The nanobody covered a patch of strands and loops on a DUF4840 domain-containing protein from Porphyromonas. Tyrosines and aliphatic side chains lined the strands, while the loops offered exposed backbone and scattered charges. All structures and binding effects described here were predicted by computer, and none is an experimental finding.

Target sequence: MNKMSIIQWGTVGALLTLLFSSCLNMNGYQPMEVQRYHMGSAMVNDKPYEHVVYFSQYGSLDNPFLRSNRMDNMVLFPILLSPAGGDQKTDVAYTILLCIDAKEGIPVLNKPYTIVRNSLLDKARNSDEIMRLFISQRSKLLTEGAEGIAVVYDYANRLRVSASGTVTFTSFDMVLKNCSGTYTFNTEEPKDKVLVFKNGTIATRIARDNRML

Starting nanobody: QVQLVESGGGLVQAGGSLTLSCVASGRTDTIDSMGWFRQAPGKEREFVAAIIWFTDITNYADSVKGRFTISRDDAKNTVYLQMNSLKPEETAVYYCAAIERAILTFRPSDVDYWGQGTQVTVSS

In silico complex, binder last:
């Protein structure tokens, strides 16, 4: 790998450089250990984005991982996306708050969970209200074929909008507390600010809880 | 234009607790992140805690994690810093900060609006 390739490849070059440096640096341990893993990515309206991970030199995120909730039978995942290829690891362009109906907080592997838009979610002011709406509306949502909800926060446009799509888990290891999966979402409205999330990938840790609220 | 007003500072014994408040006014609908910094005499301002308004996702400096809690009251446009198990080295002026971007880690250069600060003094 030459230096010009690294310079020309913003995100890819940065990732390869970090991995290569970690191999050469035998004390690659970092406080909080958040920066060691690529947490996922997506194409948003055909532009590359990466899941935001906290860099330990600035502190640690509270609850940055996927949450598996046994008593509320749900998975919660706040997916934070920033533009790929830059030193913008602190800027969040989009947050997707994902809530999935999963018995004992453990999703069925290789099952596309159906996410349906819900206009009540557009009125929710924060993540607590979204979780309360999901829990209170779960029976109705399931009857309507919705296995989960997703709310997209578009910070540049100050827009909060529910999305439709799917999420599929390809691994969910309760011993190692990690999981992997894929997703696709579409906000569908408003027409001039539609966000389409394609080729979404998840590779994150699992935080196991008994009750979310 | 956003104005930030801190309150709740004062003198507290080591091991004690104190709650700081920051009320935001003006065009607060433009604020995506709020947080706290502190500055001890002769030192640079350092990050303490942050919250992203829409998601309640929080971030803490390692030195305060587990002892400090940032929270907010959306109806009052107020952010709080609950400080427990205070140490003498945490004596500083505490500044409220607001940012018109969703940012997980605050540097002083990222801050769009500062409060005037509130003194916290932790006696040994």
């Amino acid at each position: 790998m030459n230096k010009m390739s690294i310079i020309q490849w913003g995100t890819v070059g940065a990732l390869l450089t970090l991995l290569f440096s970690s191999c050469l640096n035998m004390n690659g341990y970092q406080p909080m250990e958040v920066q060691r893993y690529h947490m996922g990515s997506a194409m948003v309206n055909d532009k590359p984005y990466e899941h935001v991970v906290y860099f330990s030199q600035y502190g640690s995120l509270d609850n940055p991982f996927l949450r598996s909730n046994r008593m509320d039978n749900m998975v919660l995942f706040p997916i934070l996306l920033s533009p790929a290829g830059g030193d913008q690891k602190t800027d969040v362009a989009y947050t997707i708050l994902l809530c999935i109906d999963a018995k004992e907080g453990i999703p069925v592997l290789n099952k596309p969970y159906t996410i349906v838009r819900n206009s009540l979610l557009d009125k929710a002011r924060n993540s607590d209200e979204i979780m309360r709406l999901f829990i209170s509306q779960r029976s109705k949502l399931l009857t309507e074929g919705a296995e989960g909800i997703a709310v997209v926060y578009d910070y540049a446009n100050r827009l909060r909008v529910s999305a439709s799509g799917t999420v599929t888990f390809t691994s969910f290891d309760m011993v190692l507390k990690n999981c992997s999966g894929t997703y696709t979402f579409n906000t569908e409205e408003p027409k001039d600010k539609v966000l389409v999330f394609k080729n979404g990938t998840i590779a994150t840790r699992i935080a196991r809880d008994n009750r979310m609220l | 234009q956003v104005q930030l007003v801190e309150s709740g500072g004062g003198l507290v014994q080591a091991g004690g607790s104190l709650t700081l408040s920051c009320v935001a006014s003006g065009r607060t609908d433009t604020i995506d992140s709020m947080g706290w910094f502190r500055q001890a005499p002769g030192k640079e301002r350092e990050f303490v805690a942050a919250i992203i308004w829409f998601t309640d996702i929080t971030n803490y400096a390692d030195s305060v994690k587990g002892r400090f809690t940032i929270s907010r009251d959306d109806a009052k446009n107020t952010v709080y810093l609950q400080m427990n198990s205070l140490k003498p080295e945490e004596t500083a002026v505490y500044y409220c900060a607001a940012i018109e971007r969703a940012i997980l880690t605050f540097r002083p250069s990222d801050v769009d609006y500062w409060g005037q600060g509130t003194q916290v003094t932790v006696s040994s």

Numbering runs sequentially along each chain, without an antibody scheme. At the start, the binder's CDR1 met target R158, CDR2 stretched from target Y153 and Y155 to the loop at S60–D62, and CDR3 lay against target D91 and V92. Every swap was made in the binder, on the parent sequence, meaning the best design up to that point.

## Design 1: D32→I + A102→W

Binder D32 formed a salt bridge with target R158 and rested on Y155, while A102 touched Y155 and made a backbone hydrogen bond with V92. Predicted binding was reduced. The pose shifted, with I32 against target Y153 and Y155, and W102 against Y54, V92 and Y155. The added nonpolar contact probably could not repay the lost salt bridge and backbone bonds.

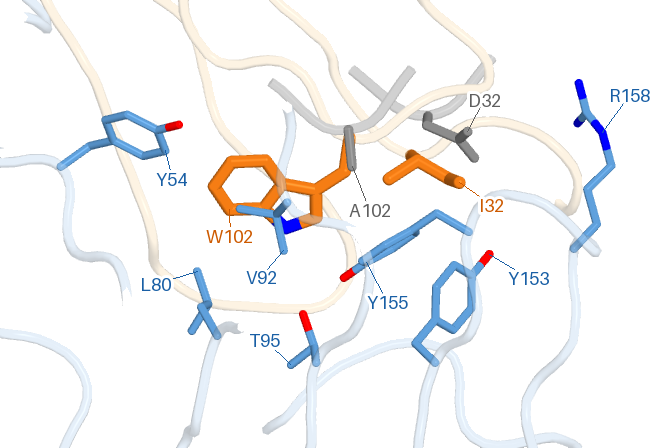
D32→I + A102→W near target V92, Y155 and R158, with old side chains gray, new ones orange and target residues blue. These views use one predicted model apiece and draw its polar contacts as dashes; the text counts only contacts that most of the models share.

## Design 2: T55→Q + A102→M

Binder T55 sat against target T95 and Y153 and hydrogen-bonded to S127 through its backbone, while A102 held V92 and Y155. This design was predicted to bind far worse. No reliable pose emerged. Long, flexible side chains may have fitted poorly here, but either swap could have been responsible.

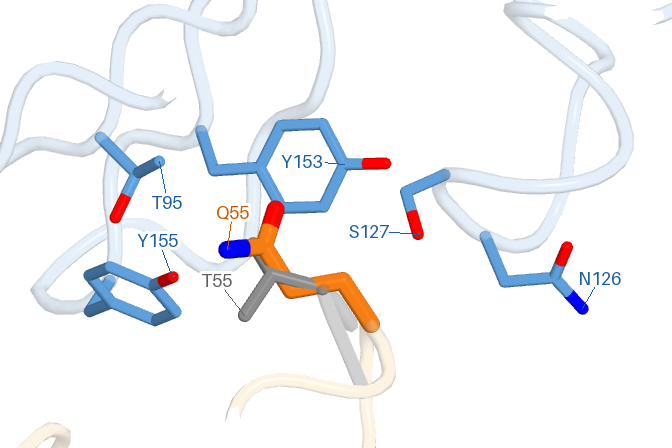
T55→Q, laid onto the parent's pose, near target T95, S127 and Y153.

## Design 3: I52→V + R101→P

Binder I52 leaned on target Y155, and R101 formed a salt bridge with D91. Predicted affinity fell sharply. The binder could not be placed with confidence. Proline removed a positive charge and restricted the backbone beside A102, a plausible cause, although the shorter valine may have contributed.

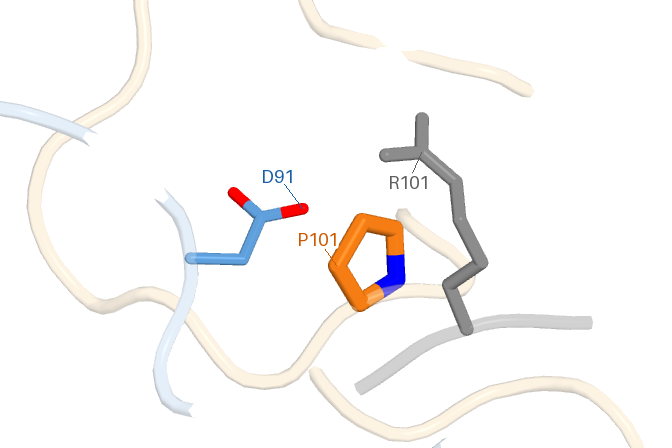
R101→P beside target D91.

## Design 4: D29→Q + I31→P

Binder D29 and I31 only grazed target R158. The modelled interface deteriorated. Q29 stayed peripheral and P31 made no lasting contact. Binder T30 lost its backbone bond to R158, R27 came near that like charge, and some CDR2 and CDR3 contacts disappeared, suggesting that a reshaped CDR1 had unsettled the fit.

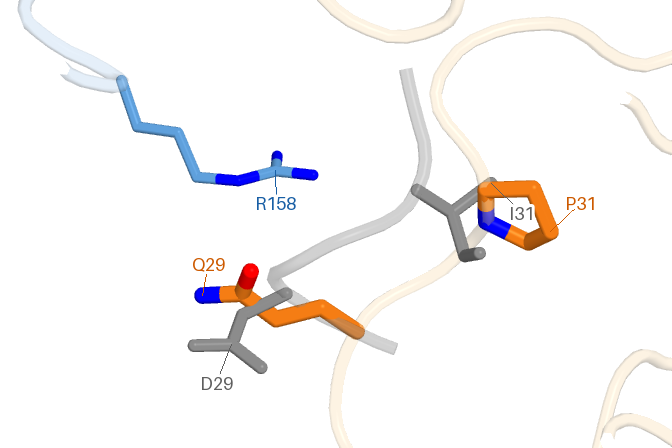
D29→Q + I31→P near target R158.

## Design 5: I52→L + I57→F

Binder I52 touched target Y155, and I57 lay on P78 and L80. Predicted binding was essentially unchanged. L52 added target V92, and F57 reached P64 and T95, but hydrogen bonds to L61 and D62 were lost. The gains and losses may have cancelled, and the parent sequence was kept.

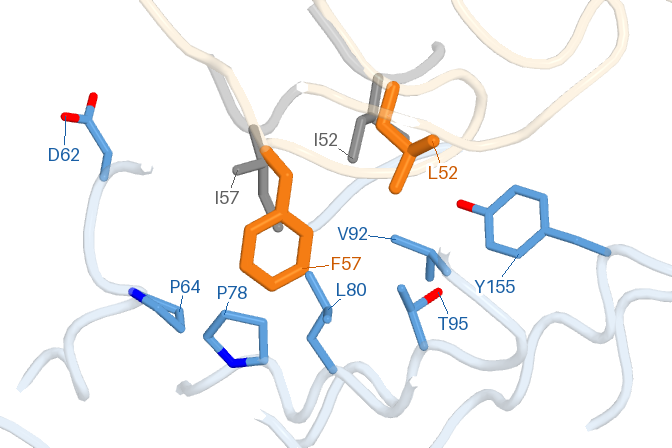
I52→L + I57→F among target P64, P78, L80, V92 and Y155.

## Design 6: D29→G + E100→D

Both binder residues lay at the fringe of target R158. Predicted affinity stayed about level. G29 remained marginal, and D100 gained a backbone hydrogen bond to R158 with no evident benefit. Neither original side chain seemed essential, and the parent sequence stood.

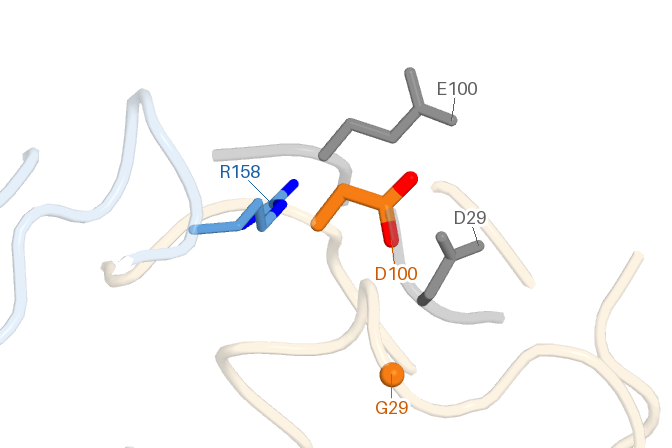
D29→G + E100→D around target R158.

## Design 7: A102→Y + L104→F

Binder A102 contacted target V92 and Y155, while L104 nestled among L61, L80 and V92. The modelled interface was no better or worse overall. Y102 kept the backbone bond to V92 and reached L80, whereas F104 touched only L61. The tyrosine perhaps covered surface that position 104 had given up, so a large residue at 102 was tolerable in this pairing. Neither swap was retained.

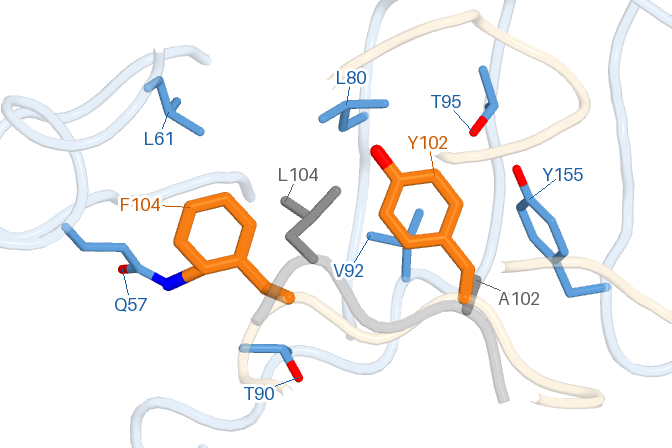
A102→Y + L104→F near target L61, L80, V92 and Y155.

## Design 8: I57→K + L104→Y

Binder I57 and L104 both rested on target L80, with I57 also touching P78 and L104 touching L61 and V92. Predicted binding was greatly reduced. The model found no dependable arrangement. Placing a charge and a hydroxyl against this greasy patch was probably costly, since both groups prefer water or polar partners.

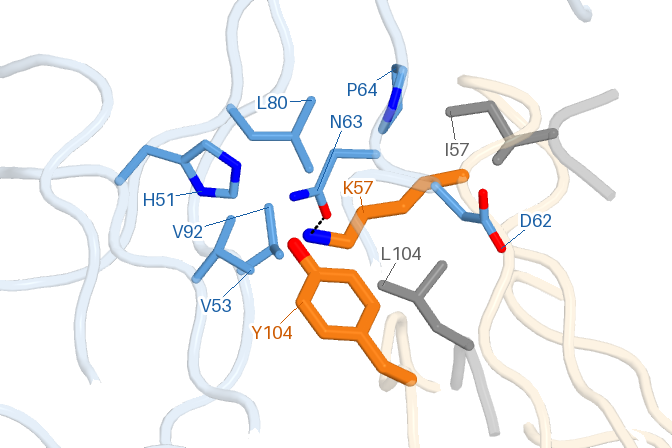
I57→K + L104→Y near target D62, P64, L80 and V92.

## Design 9: D29→L + T105→L

Binder D29 brushed target R158, and T105 lay against Y58. The pair was predicted to bind worse. The pose was too uncertain for contacts to explain why. Leucine might have suited the space at 105 poorly, or been unfavorable at the exposed position 29.

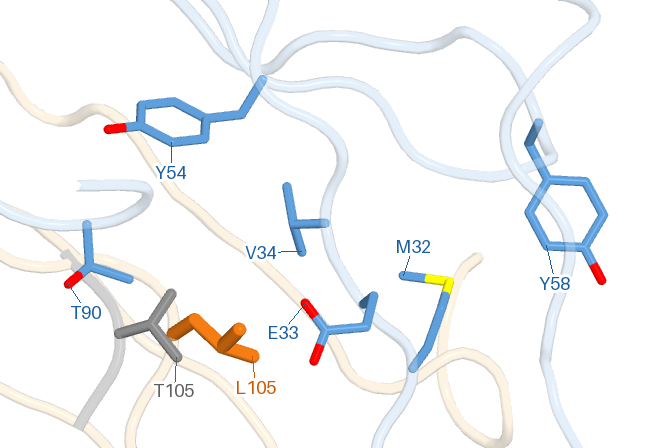
T105→L near target Y54, Y58 and T90.

## Design 10: T30→D + I57→L

The backbone of binder T30 hydrogen-bonded to target R158, and I57 contacted P78 and L80. Predicted affinity was lower. This was despite a new salt bridge from D30 to R158 and contact between L57 and target P64. Binder T58 lost its backbone bond to D62 and L104 left L80, but both losses also occurred in design 5 without net harm, so the cause remained unclear.

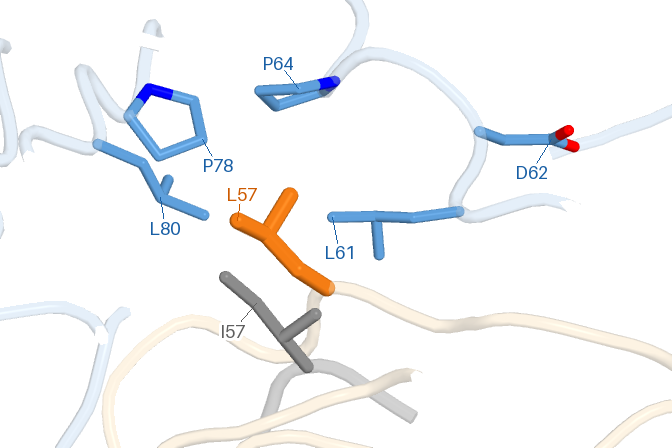
I57→L near target D62, P64, P78 and L80.

## Design 11: T30→I + F54→G

Binder T30 bonded to target R158 through its backbone, while F54 lay against Y153 and Y155. The swaps reduced predicted binding. I30 scarcely reached R158, G54 made only a backbone bond to Y153, and the salt bridge from binder D74 to target R125 disappeared. Glycine probably left the tyrosines uncovered and loosened CDR2, though its effect was not isolated.

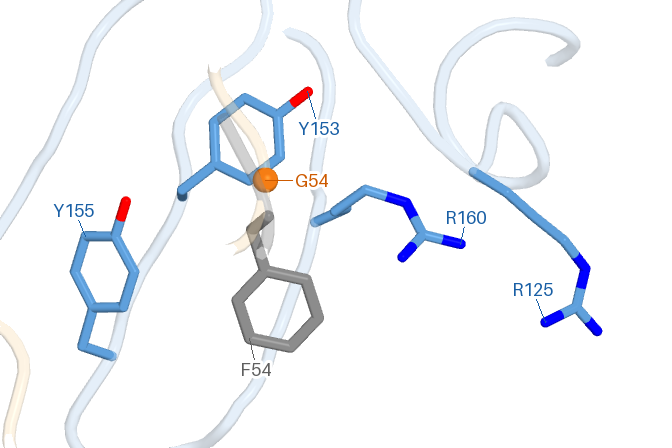
F54→G near target R125, Y153 and Y155.

## Design 12: E100→D + A102→S

Binder E100 hardly contacted target R158, and A102 met V92 and Y155. There was no appreciable change in predicted affinity. D100 again bonded to R158 through its backbone, and S102 reproduced the alanine's contacts, as might be expected when the key hydrogen bond comes from the main chain. The parent sequence remained in place.

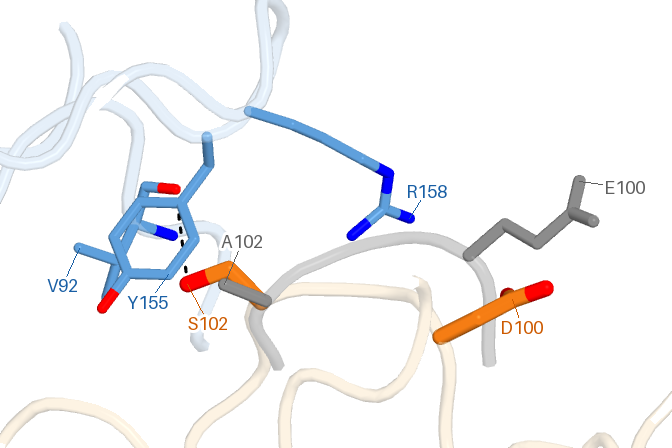
E100→D + A102→S near target V92, Y155 and R158.

## Design 13: T55→P + T105→V

Binder T55 touched target T95 and Y153 and bonded to S127, while T105 rested on Y58. The modelled interface improved, and this design became the parent sequence. P55 gave up the S127 bond but added contact with target L97 and N126, and V105 settled against T90. Binder F54 gained a backbone bond to Y155, and D56 no longer sat near the like charge of target D128. Proline may have fixed the CDR2 turn in a useful shape, while valine offered threonine's shape without its hydroxyl. The credit could not be divided between them.

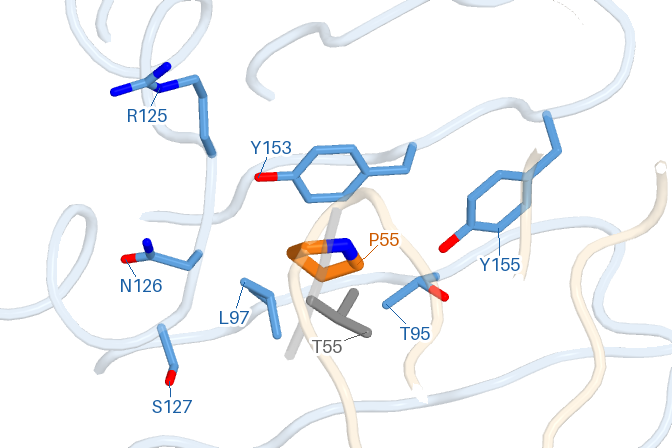
T55→P near target T95, L97, N126 and Y153.

## Design 14: I31→K + T58→D

In the new parent, binder I31 only skimmed target R158, and T58 was in light contact with L61 and D62. Predicted binding was reduced. D58 formed a salt bridge with target R211, but the pose shifted, P55 left N126 and Y153, and T30 lost its bond to R158. Repulsion between K31 and target R158, or D58 and target D62, may have displaced the binder.

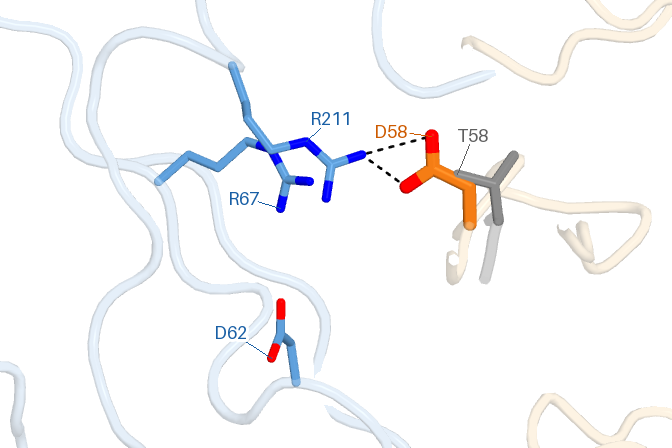
T58→D near target D62, R67 and R211.

## Design 15: F54→V + F106→I

Binder F54 now touched target R125 and Y153 and made a backbone bond to Y155, while F106 grazed Y58. Predicted affinity was higher, and both swaps were carried forward. V54 preserved the phenylalanine's contacts, and I106 had no persistent partner. With no contacts gained, the reason was not evident, although a compact valine might have fitted more easily beside P55.

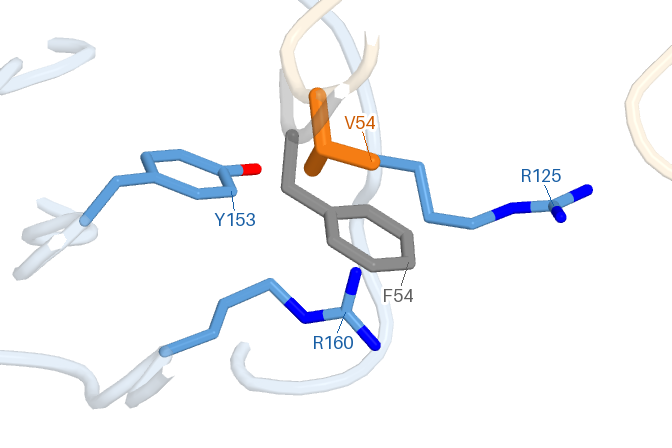
F54→V near target R125, Y153 and R160.

## Design 16: D32→E + V54→T

Binder D32 paired with target R158, and V54 contacted R125, Y153 and Y155. This design was predicted to bind worse than its parent. T54 kept the valine's contacts, but E32 lost the salt bridge and T30 its backbone bond to R158. The longer acid probably misplaced its charge, though a hydroxyl at 54 may also have carried a cost.

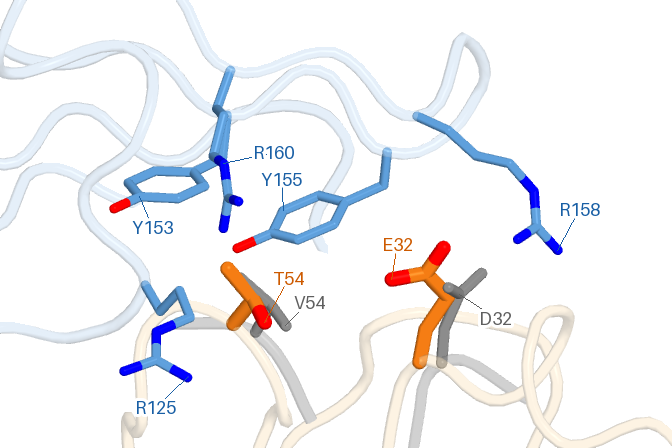
D32→E + V54→T near target R125, Y153, Y155 and R158.

## Design 17: A102→L + L104→N

Binder A102 held target V92 and Y155, while L104 touched L61, L80 and V92 and made a backbone bond with T90. The modelled interface deteriorated severely. No credible pose remained. Asparagine likely suited the nonpolar patch poorly, echoing design 8, but leucine at 102 could have shared the blame.

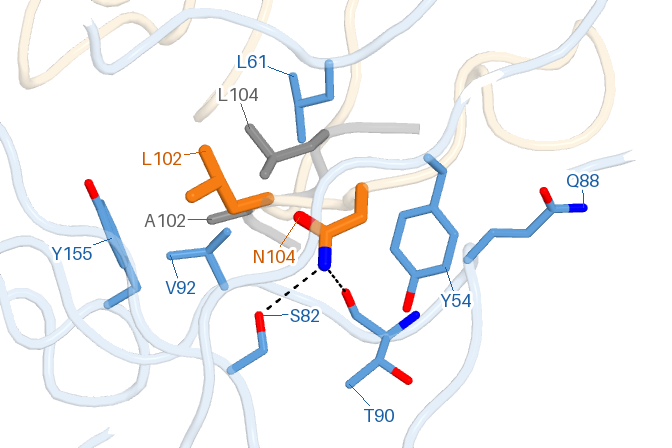
A102→L + L104→N near target L61, T90, V92 and Y155.

## What the predictions favor

Design 15 was the best overall, carrying F54→V + T55→P + T105→V + F106→I. It was predicted to bind far better than the starting nanobody, with moderate confidence in the interface.

Final sequence: QVQLVESGGGLVQAGGSLTLSCVASGRTDTIDSMGWFRQAPGKEREFVAAIIWVPDITNYADSVKGRFTISRDDAKNTVYLQMNSLKPEETAVYYCAAIERAILVIRPSDVDYWGQGTQVTVSS

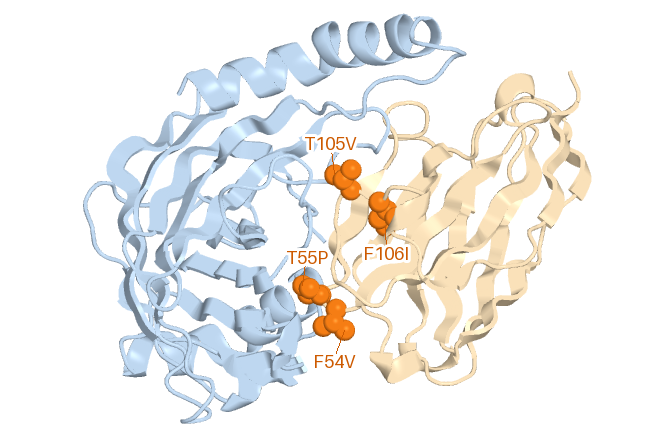
The whole final complex, with the target pale blue, the binder pale orange and side chains that differ from the start as orange spheres.

The predictions favored compact nonpolar side chains at binder 54 and 55, with valine against target R125 and Y153 and proline against T95, L97 and Y153. They also favored hydrophobic residues at binder 52, 57 and 104, covering target L61, L80, V92 and Y155, and valine at 105 beside T90. Alanine or serine sufficed at 102.

Around this core, the best design kept salt bridges from binder D32, D74 and R101 to target R158, R125 and D91, respectively. Backbone hydrogen bonds tied binder 58–60 to target S60–D62, and binder 102 and 104 to target V92 and T90. Binder D74, N59 and Y60 were never varied, so their importance rested on contacts alone.

Because swaps came in pairs, the warnings are tentative. The predictions argued against polar or charged groups facing target L80, replacing binder D32, glycine at 54, and proline at 31 or 101. Extra contacts, even new salt bridges, did not reliably improve predicted binding when existing ones were lost.